# Reshaping an antibody Fv against Hydrophobic W protein

The target is Hydrophobic W protein from *Eubacterium aggregans*, and the sequence shown may be just one domain of it.

Target: MDSQGYDIGVEYKTHVENIGWQDVKSNEELSGTFGQSLRLEAIQISLTGADADKYDIYYQVHAQNYGWLGWGKNGESAGTEGFGYRLEAIKIVVVPKGSDAPAIDSTLLPFYKK

The site takes in several strands, including the stretch from Glu88 to Val94, helical residues such as Leu30 and Phe34, and neighbouring loops. The binder is an antibody Fv.

Starting design: VH: QVQLQESGPGLVKPSETLSLTCTVSGGSISIFFYLWGWIRQPPGKGLEWIGSISNSGSTNYNPSLKSRVTISVDTSKNQFSLKMNSMTAADTAVYYCARAFIIYEIPHNRLLPDYVQYWGQGTLVTVSS VL: QSALTQPPSVSGAPGQRVAISCTGSSANIGGGNDVHWYQQLPRTAPKLLIYGSSSRPSGVPDRFSGSQSGTSASLVITGLQPEDEADYFCQSIDDSLDAAVFGTGTKVTVL

Folding the sequences together gives this model.
Amino acid sequence: MDSQGYDIGVEYKTHVENIGWQDVKSNEELSGTFGQSLRLEAIQISLTGADADKYDIYYQVHAQNYGWLGWGKNGESAGTEGFGYRLEAIKIVVVPKGSDAPAIDSTLLPFYKK
Amino acid sequence: QVQLQESGPGLVKPSETLSLTCTVSGGSISIFFYLWGWIRQPPGKGLEWIGSISNSGSTNYNPSLKSRVTISVDTSKNQFSLKMNSMTAADTAVYYCARAFIIYEIPHNRLLPDYVQYWGQGTLVTVSS
Amino acid sequence: QSALTQPPSVSGAPGQRVAISCTGSSANIGGGNDVHWYQQLPRTAPKLLIYGSSSRPSGVPDRFSGSQSGTSASLVITGLQPEDEADYFCQSIDDSLDAAVFGTGTKVTVL
Repeated sequence: MDSQGYDIGVEYKTHVENIGWQDVKSNEELSGTFGQSLRLEAIQISLTGADADKYDIYYQVHAQNYGWLGWGKNGESAGTEGFGYRLEAIKIVVVPKGSDAPAIDSTLLPFYKK
Repeated sequence: QVQLQESGPGLVKPSETLSLTCTVSGGSISIFFYLWGWIRQPPGKGLEWIGSISNSGSTNYNPSLKSRVTISVDTSKNQFSLKMNSMTAADTAVYYCARAFIIYEIPHNRLLPDYVQYWGQGTLVTVSS
Repeated sequence: QSALTQPPSVSGAPGQRVAISCTGSSANIGGGNDVHWYQQLPRTAPKLLIYGSSSRPSGVPDRFSGSQSGTSASLVITGLQPEDEADYFCQSIDDSLDAAVFGTGTKVTVL
């Protein structure tokens, strides 16, 4: 089922190496955050908006030295903390609530903390 | 249910500009975690990415076509468009619009299309005198 | 000159197994980029069949499966059915092109 997200957005937090989890940001700011010269290590993403409760958001990150980690869901951490490993890519999938999660394509957890 | 429909001329003269529009219904083009793409298929041949655009206007183009392609988005009309300059017979193809999920490539701050979830029906564009 | 090469055709009798390869390089599949598969029935738009190398969307029968290893990916159809006669395309990201690329396509013929 496609996203019927007529009134949905996101909130997210990023973890920056040696600084920590940053303040919550929303929506289109995600591209601006990635364009900064900061070493991002992890992310948490949640849906917002009037229709947010009708969907689940999944995200999977490519972490330096780990490769693709498992899928994080609905605000869970994805990436690493304490290793000095950069977030290199993020995949986002939004599905109607109750849908199957994306197939497990990695034996790794979504998040590792040293 | 999301539907995508291509519209535009089916015939374009050599050297002229192709202009196509994709109208999105049953969903919103303003949702930022999708990319909106154009893909073409010459008759009897394979598929070729042309490019994609985010709801905010960030584009990614096939390098071989980049010099003559412009993709744009109009969120108020729930539409996105393709312009392709300097058309030749080799550009004769079925043109599809598409909705894809996003890969965010963080070191380069780029948006790349992951898999295509929804395809339009396709519209044949013939380049002929 | 496609970055992803597929055999032009494969065939099998009903009930049999066929496999379709998608061969790339270190710039795409070998770099760890996912492979997606699309089925294109005659005179129709392509339809998503497999995403993320091995995930099946709702409505796709479990006789379709995907895998990825090294610089190649494979789509396997077991229990081949007459309605599986179609063109099949793989897709991945090519890091050197910084763009999505499709495979050359494979026609599956059911004998």

Binder residues are marked HC (heavy chain) or LC (light chain), and unmarked residues belong to the target. Numbering runs sequentially along each chain, following no antibody scheme. Each variant is built on, and compared with, the template, the best design so far. Every structure and outcome here is computed, and none is measured.

## 1. LC p.Asp34Trp

This CDR-L1 swap comes out behind in the prediction. LC Asp34 forms a salt bridge with Lys91, although it also lies near the like-charged Asp105. Tryptophan merely rests against Lys91, suggesting that the charge pair is worth more than added bulk or relief from repulsion. The aspartate stays.

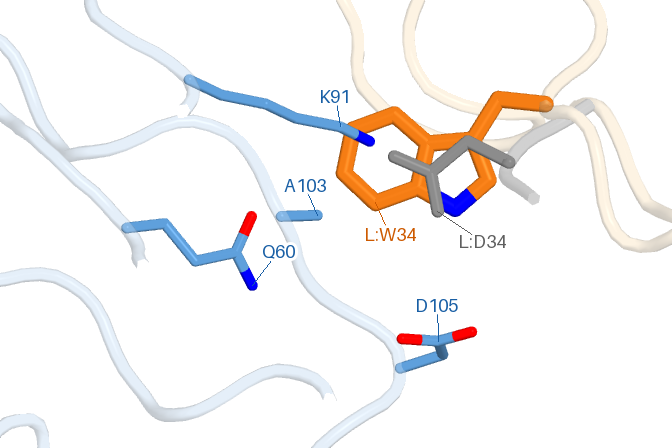
LC p.Asp34Trp near Gln60, Lys91, Ala103 and Asp105, with the old side chain gray, the new one orange and target residues blue. In every panel, a dashed line is a polar contact in that particular model; the discussion ignores those that don't recur across predictions.

## 2. HC p.Ile31Leu

The leucine variant is a better predicted binder and becomes the template. In CDR-H1, HC Ile31 only grazes Ser3, Gly5 and Ile8, whereas leucine settles against Ile8. Next door, HC Phe32 trades Gly9 for Leu30. Moving the branch farther from the backbone may let an equally hydrophobic side chain fit more snugly.

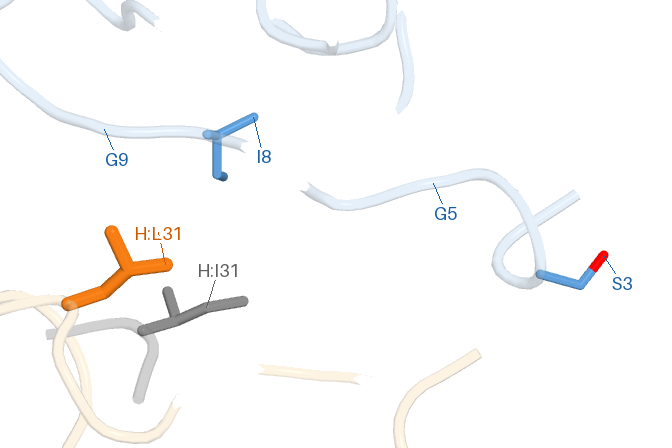
HC p.Ile31Leu beside Ser3, Gly5, Ile8 and Gly9.

## 3. HC p.Glu105Pro/p.Ile106Gly and LC p.Ser55Lys

Together these swaps bring a large predicted loss and are discarded. The model finds no reliable placement for the Fv, so only the old contacts offer clues.

In CDR-H3, HC Glu105 hardly meets Glu88, but HC Ile106 lies against Phe34 and Leu87 through Ile90, and shares a backbone hydrogen bond with Glu88. In CDR-L2, LC Ser55 hydrogen-bonds to the Ala103 backbone. Removing the isoleucine side chain is a plausible cause, though no swap is isolated.

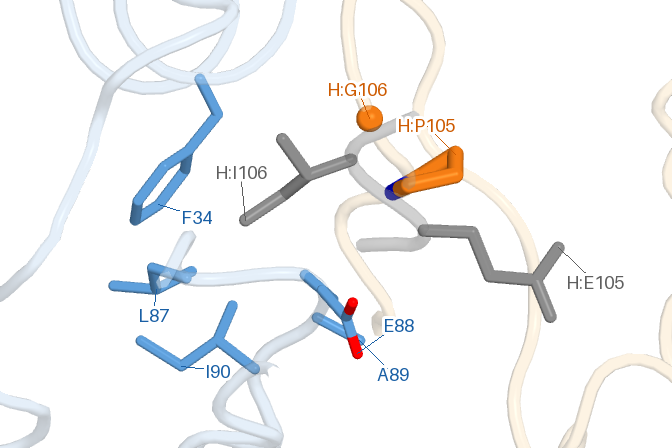
HC p.Glu105Pro/p.Ile106Gly with Phe34, Leu87, Glu88, Ala89 and Ile90.

## 4. HC p.Ser54Asn/p.Tyr104Ser/p.Tyr118Asn

By the model, this variant is less likely to bind, and the template stands. HC Tyr104, in CDR-H3, covers Leu30, Ser31, Phe34 and Ile92. Serine keeps the backbone hydrogen bond to Ile90 but gives up that packing, and the Fv shifts, picking up contacts with Ala89, Val93 and Val95.

HC positions 54 (CDR-H2) and 118 (CDR-H3) have no lasting target contact before or after. Uncovering a hydrophobic patch is therefore the likeliest explanation, although the other swaps may contribute.

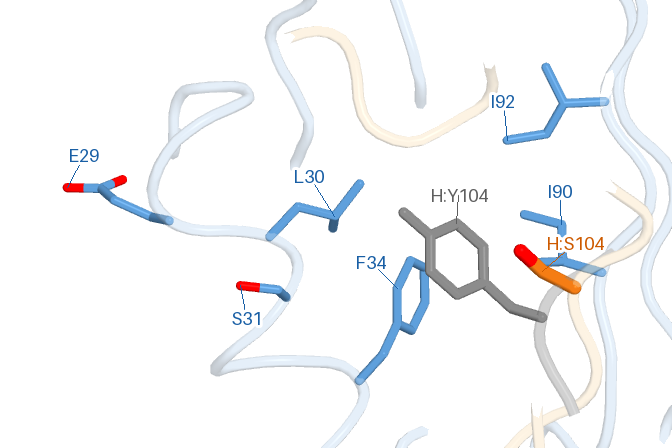
HC p.Tyr104Ser facing Leu30, Ser31, Phe34, Ile90 and Ile92.

## 5. HC p.Gly26Ser

The prediction is essentially unchanged, so glycine stays. This CDR-H1 position goes from brushing Tyr6 to making a backbone hydrogen bond with it. Such a bond may add little when it simply replaces one to water.

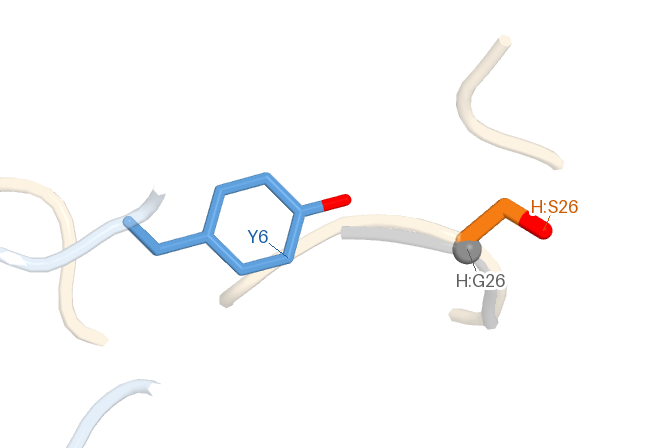
HC p.Gly26Ser near Tyr6, with the old binder laid onto the new pose.

## 6. HC p.Phe101Tyr

Tyrosine gives a predicted gain and is carried forward. In CDR-H3, HC Phe101 touches Val93 and Val94, while tyrosine keeps only Val93. Elsewhere, HC Asp114 gains a salt bridge with Lys91, HC Phe32 returns from Leu30 to Gly9, and HC Phe33 loses Ile92. The added hydroxyl has no evident partner, so the benefit may be indirect, perhaps through the new charge pair.

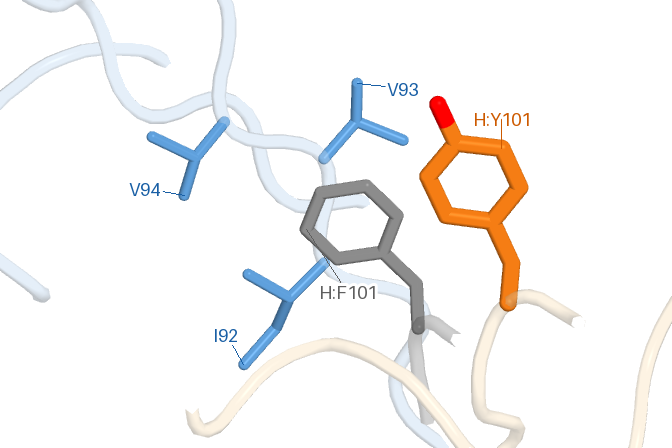
HC p.Phe101Tyr alongside Ile92, Val93 and Val94.

## 7. HC p.Pro107Thr

This swap leaves the prediction about level and is not kept. HC Pro107 in CDR-H3 leans on Glu88, whereas threonine makes a backbone-to-backbone hydrogen bond with it. HC Ser56 gains a hydrogen bond to Glu29, and HC Tyr104 loses its packing against Ile90. These changes may roughly cancel.

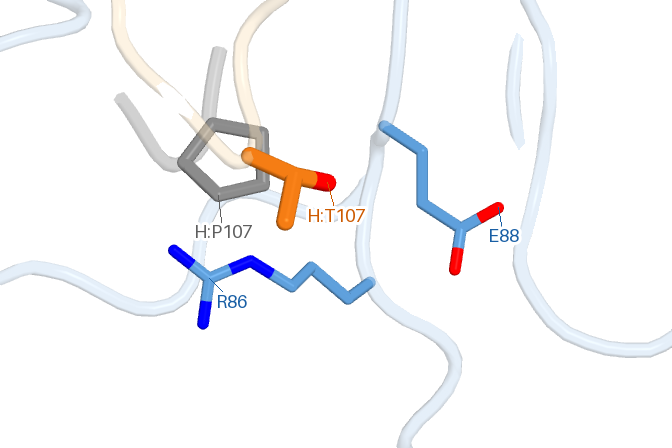
HC p.Pro107Thr next to Arg86 and Glu88.

## 8. HC p.Glu105Asn

Neither a predicted gain nor a loss emerges, and the template holds. Both side chains only skim Glu88, which may be why removing the negative charge matters little. Elsewhere, contacts with Leu47 and Glu29 appear, while HC Phe33 leaves Ile8 and the salt bridge from HC Asp114 to Lys91 lapses.

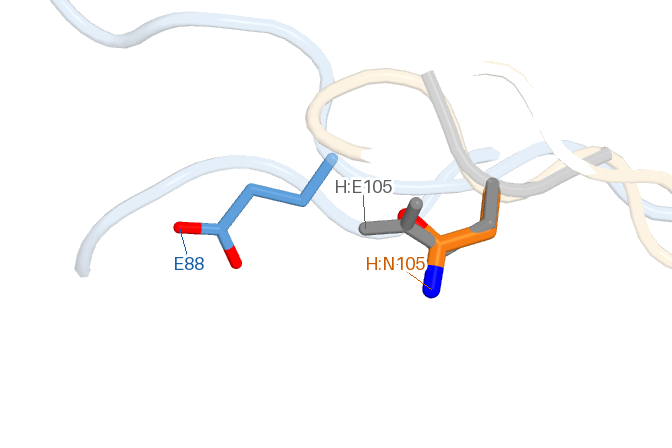
HC p.Glu105Asn close to Glu88.

## 9. HC p.Phe32Leu/p.Tyr104Phe/p.Val116Phe

The combination comes out ahead in the prediction, and all three swaps enter the template. HC Phe32 lies on Gly9 and Val10, whereas leucine meets Ile8 and makes a backbone hydrogen bond with Tyr6. Its neighbour HC Phe33 leaves Ile8 and gains Val10, Leu30 and Ile92.

HC Phe104 no longer packs against Ile90 but keeps the backbone bond to it, along with tyrosine's contacts to Leu30, Phe34 and Ile92. The hydroxyl thus seems dispensable. HC position 116, in CDR-H3, has no persistent contact either way. A better-seated CDR-H1 could explain the result, but no single swap can be credited.

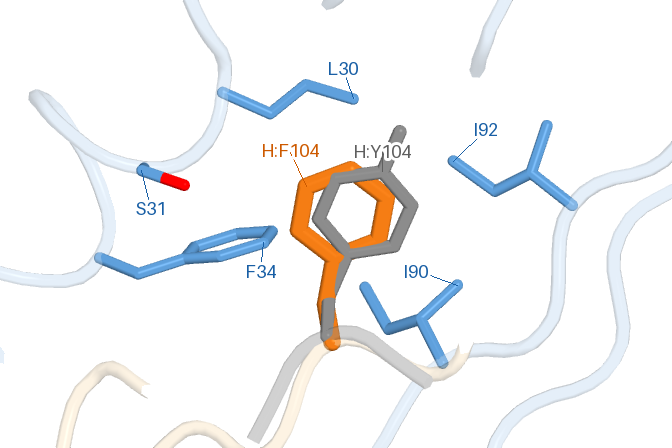
HC p.Tyr104Phe among Leu30, Ser31, Phe34, Ile90 and Ile92.

## 10. HC p.Ile106Pro

Proline makes a far poorer predicted binder, so isoleucine remains. The ring still touches Phe34, Leu87, Glu88 and Ala89, but the Ile90 contact and the backbone hydrogen bond to Glu88 disappear. Proline has no amide hydrogen to donate and restricts the backbone. Taken with the glycine in variant 3, this suggests that the position needs both hydrophobic reach and backbone pairing.

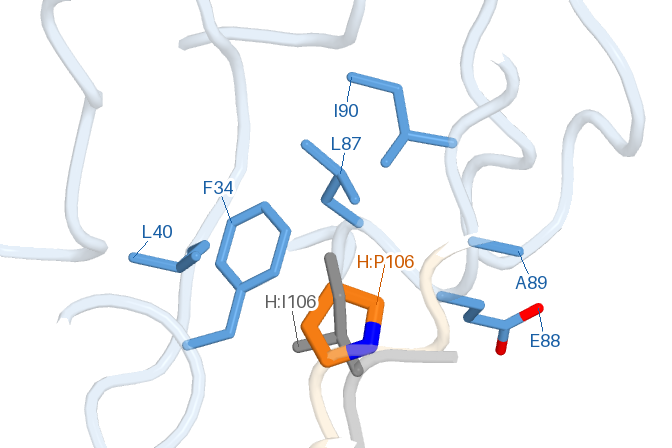
HC p.Ile106Pro against Phe34, Leu87, Glu88, Ala89 and Ile90.

## 11. HC p.Gln117Gly

The model rates this variant less likely to bind, and it is dropped. Neither residue at this CDR-H3 position holds a target contact, yet CDR-H1 rearranges: HC Leu31 moves from Tyr6 to Ile8, and HC Leu32 exchanges Ile8 and its bond to Tyr6 for Gly9. Glycine may loosen the base of CDR-H3 and unsettle the adjacent loop.

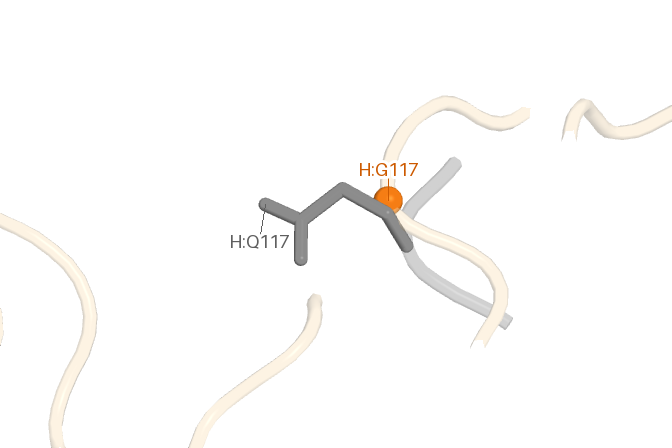
HC p.Gln117Gly, with no target residue near enough to draw.

## 12. HC p.His108Lys

Lysine produces a predicted loss, and histidine is retained. Neither engages the target steadily from this spot in CDR-H3, so the contacts leave the result unexplained.

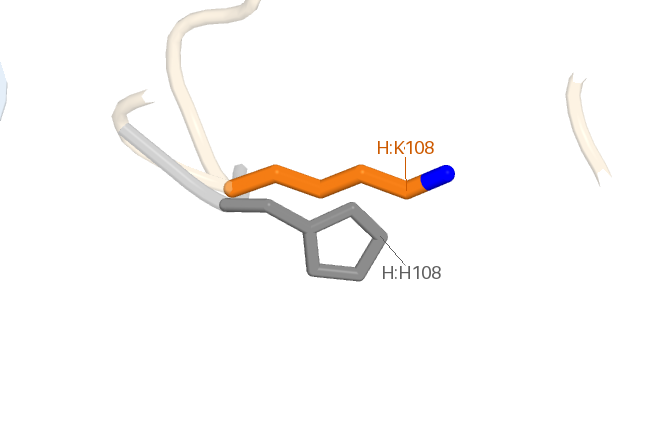
HC p.His108Lys, with no target residue within drawing range.

## 13. HC p.Phe33Arg/p.Ile103Thr and LC p.Ser55Thr

This variant falls far behind in the prediction and is set aside. No dependable binding position emerges. In the template, HC Phe33 nestles among Val10, Leu30, Ile92 and Val94, HC Ile103 of CDR-H3 rests on Lys91, and LC Ser55 only grazes Ala103. Placing charged arginine in a hydrophobic cluster is probably costly, though the effects of the threonines cannot be separated out.

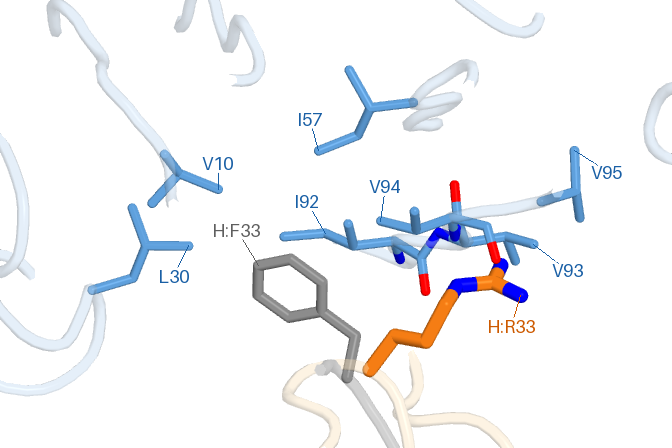
HC p.Phe33Arg near Val10, Leu30, Ile92 and Val94, with the variant laid onto the earlier design's pose.

## 14. LC p.Gly31Arg

The variant is about as likely to bind as the template, by the model, and is not adopted. LC Gly31 in CDR-L1 scarcely reaches His62. Arginine lies against it, makes a backbone hydrogen bond with it and forms a salt bridge with Glu88, while LC Asn33 gains a hydrogen bond to Trp68. The cost of ordering and desolvating a long, charged side chain may offset these contacts.

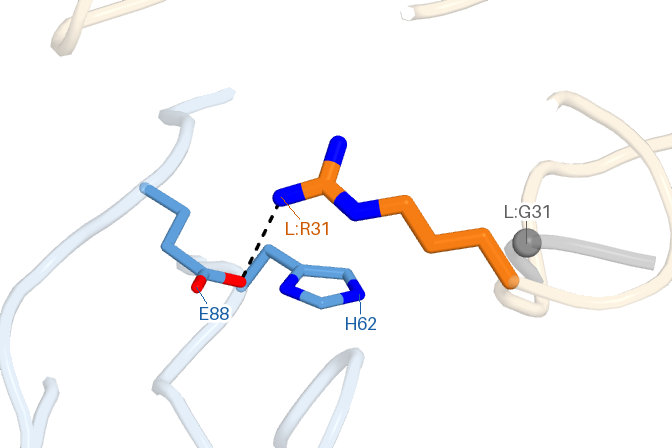
LC p.Gly31Arg with His62 and Glu88.

## 15. HC p.Leu31Phe

Phenylalanine yields a poorer predicted binder, so leucine stays. HC Leu31 rests on Tyr6, and the larger ring also reaches Ile8 and Tyr55. However, HC Leu32 loses its backbone hydrogen bond to Tyr6. With leucine favored over both isoleucine and phenylalanine, fit appears to matter more here than size.

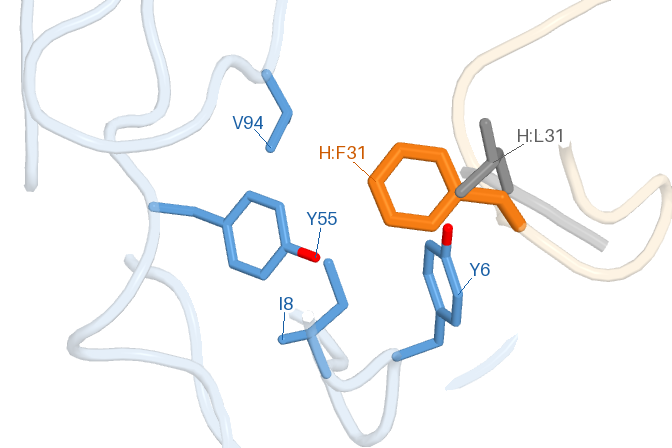
HC p.Leu31Phe amid Tyr6, Ile8, Tyr55 and Val94.

## What this target wants from a binder

The best design overall is variant 9, which carries HC p.Ile31Leu/p.Phe32Leu/p.Phe101Tyr/p.Tyr104Phe/p.Val116Phe and the original LC. It is a far better predicted binder than the start, and the model places it on the target with confidence.

Final design: VH: QVQLQESGPGLVKPSETLSLTCTVSGGSISLLFYLWGWIRQPPGKGLEWIGSISNSGSTNYNPSLKSRVTISVDTSKNQFSLKMNSMTAADTAVYYCARAYIIFEIPHNRLLPDYFQYWGQGTLVTVSS VL: QSALTQPPSVSGAPGQRVAISCTGSSANIGGGNDVHWYQQLPRTAPKLLIYGSSSRPSGVPDRFSGSQSGTSASLVITGLQPEDEADYFCQSIDDSLDAAVFGTGTKVTVL

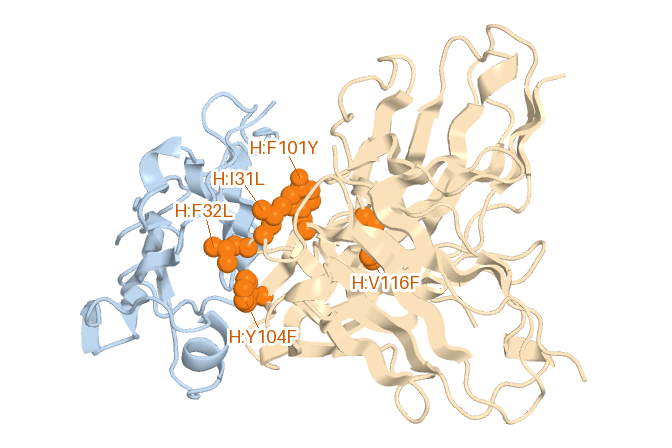
The final complex, with the target pale blue, the binder pale orange and side chains that differ from the start as orange spheres.

The predictions favor a hydrophobic interface built mainly from CDR-H3 and CDR-H1. In CDR-H3, they favor an aromatic ring at HC 104 over Leu30, Phe34 and Ile92, and isoleucine at HC 106, with the backbone of these residues bonded to Ile90 and Glu88 respectively. Tyrosine is preferred at HC 101, beside Val93.

In CDR-H1, the favored arrangement has leucines at HC 31 and 32 against Tyr6 and Ile8, and phenylalanine at HC 33 among Val10, Leu30, Ile92 and Val94. Lys91 is met by aspartates at LC 34 and HC 114, though only the former is tested directly.

The predictions argue against proline at HC 106, a bulky ring at HC 31 or LC 34, and assuming that residues away from the target, such as HC His108 and HC Gln117, are free to change. Evidence from combined swaps also cautions against shrinking HC 104 or HC 106, or putting a charge at HC 33. Extra polar contacts from HC 26, HC 107 or LC 31 bring no clear predicted benefit.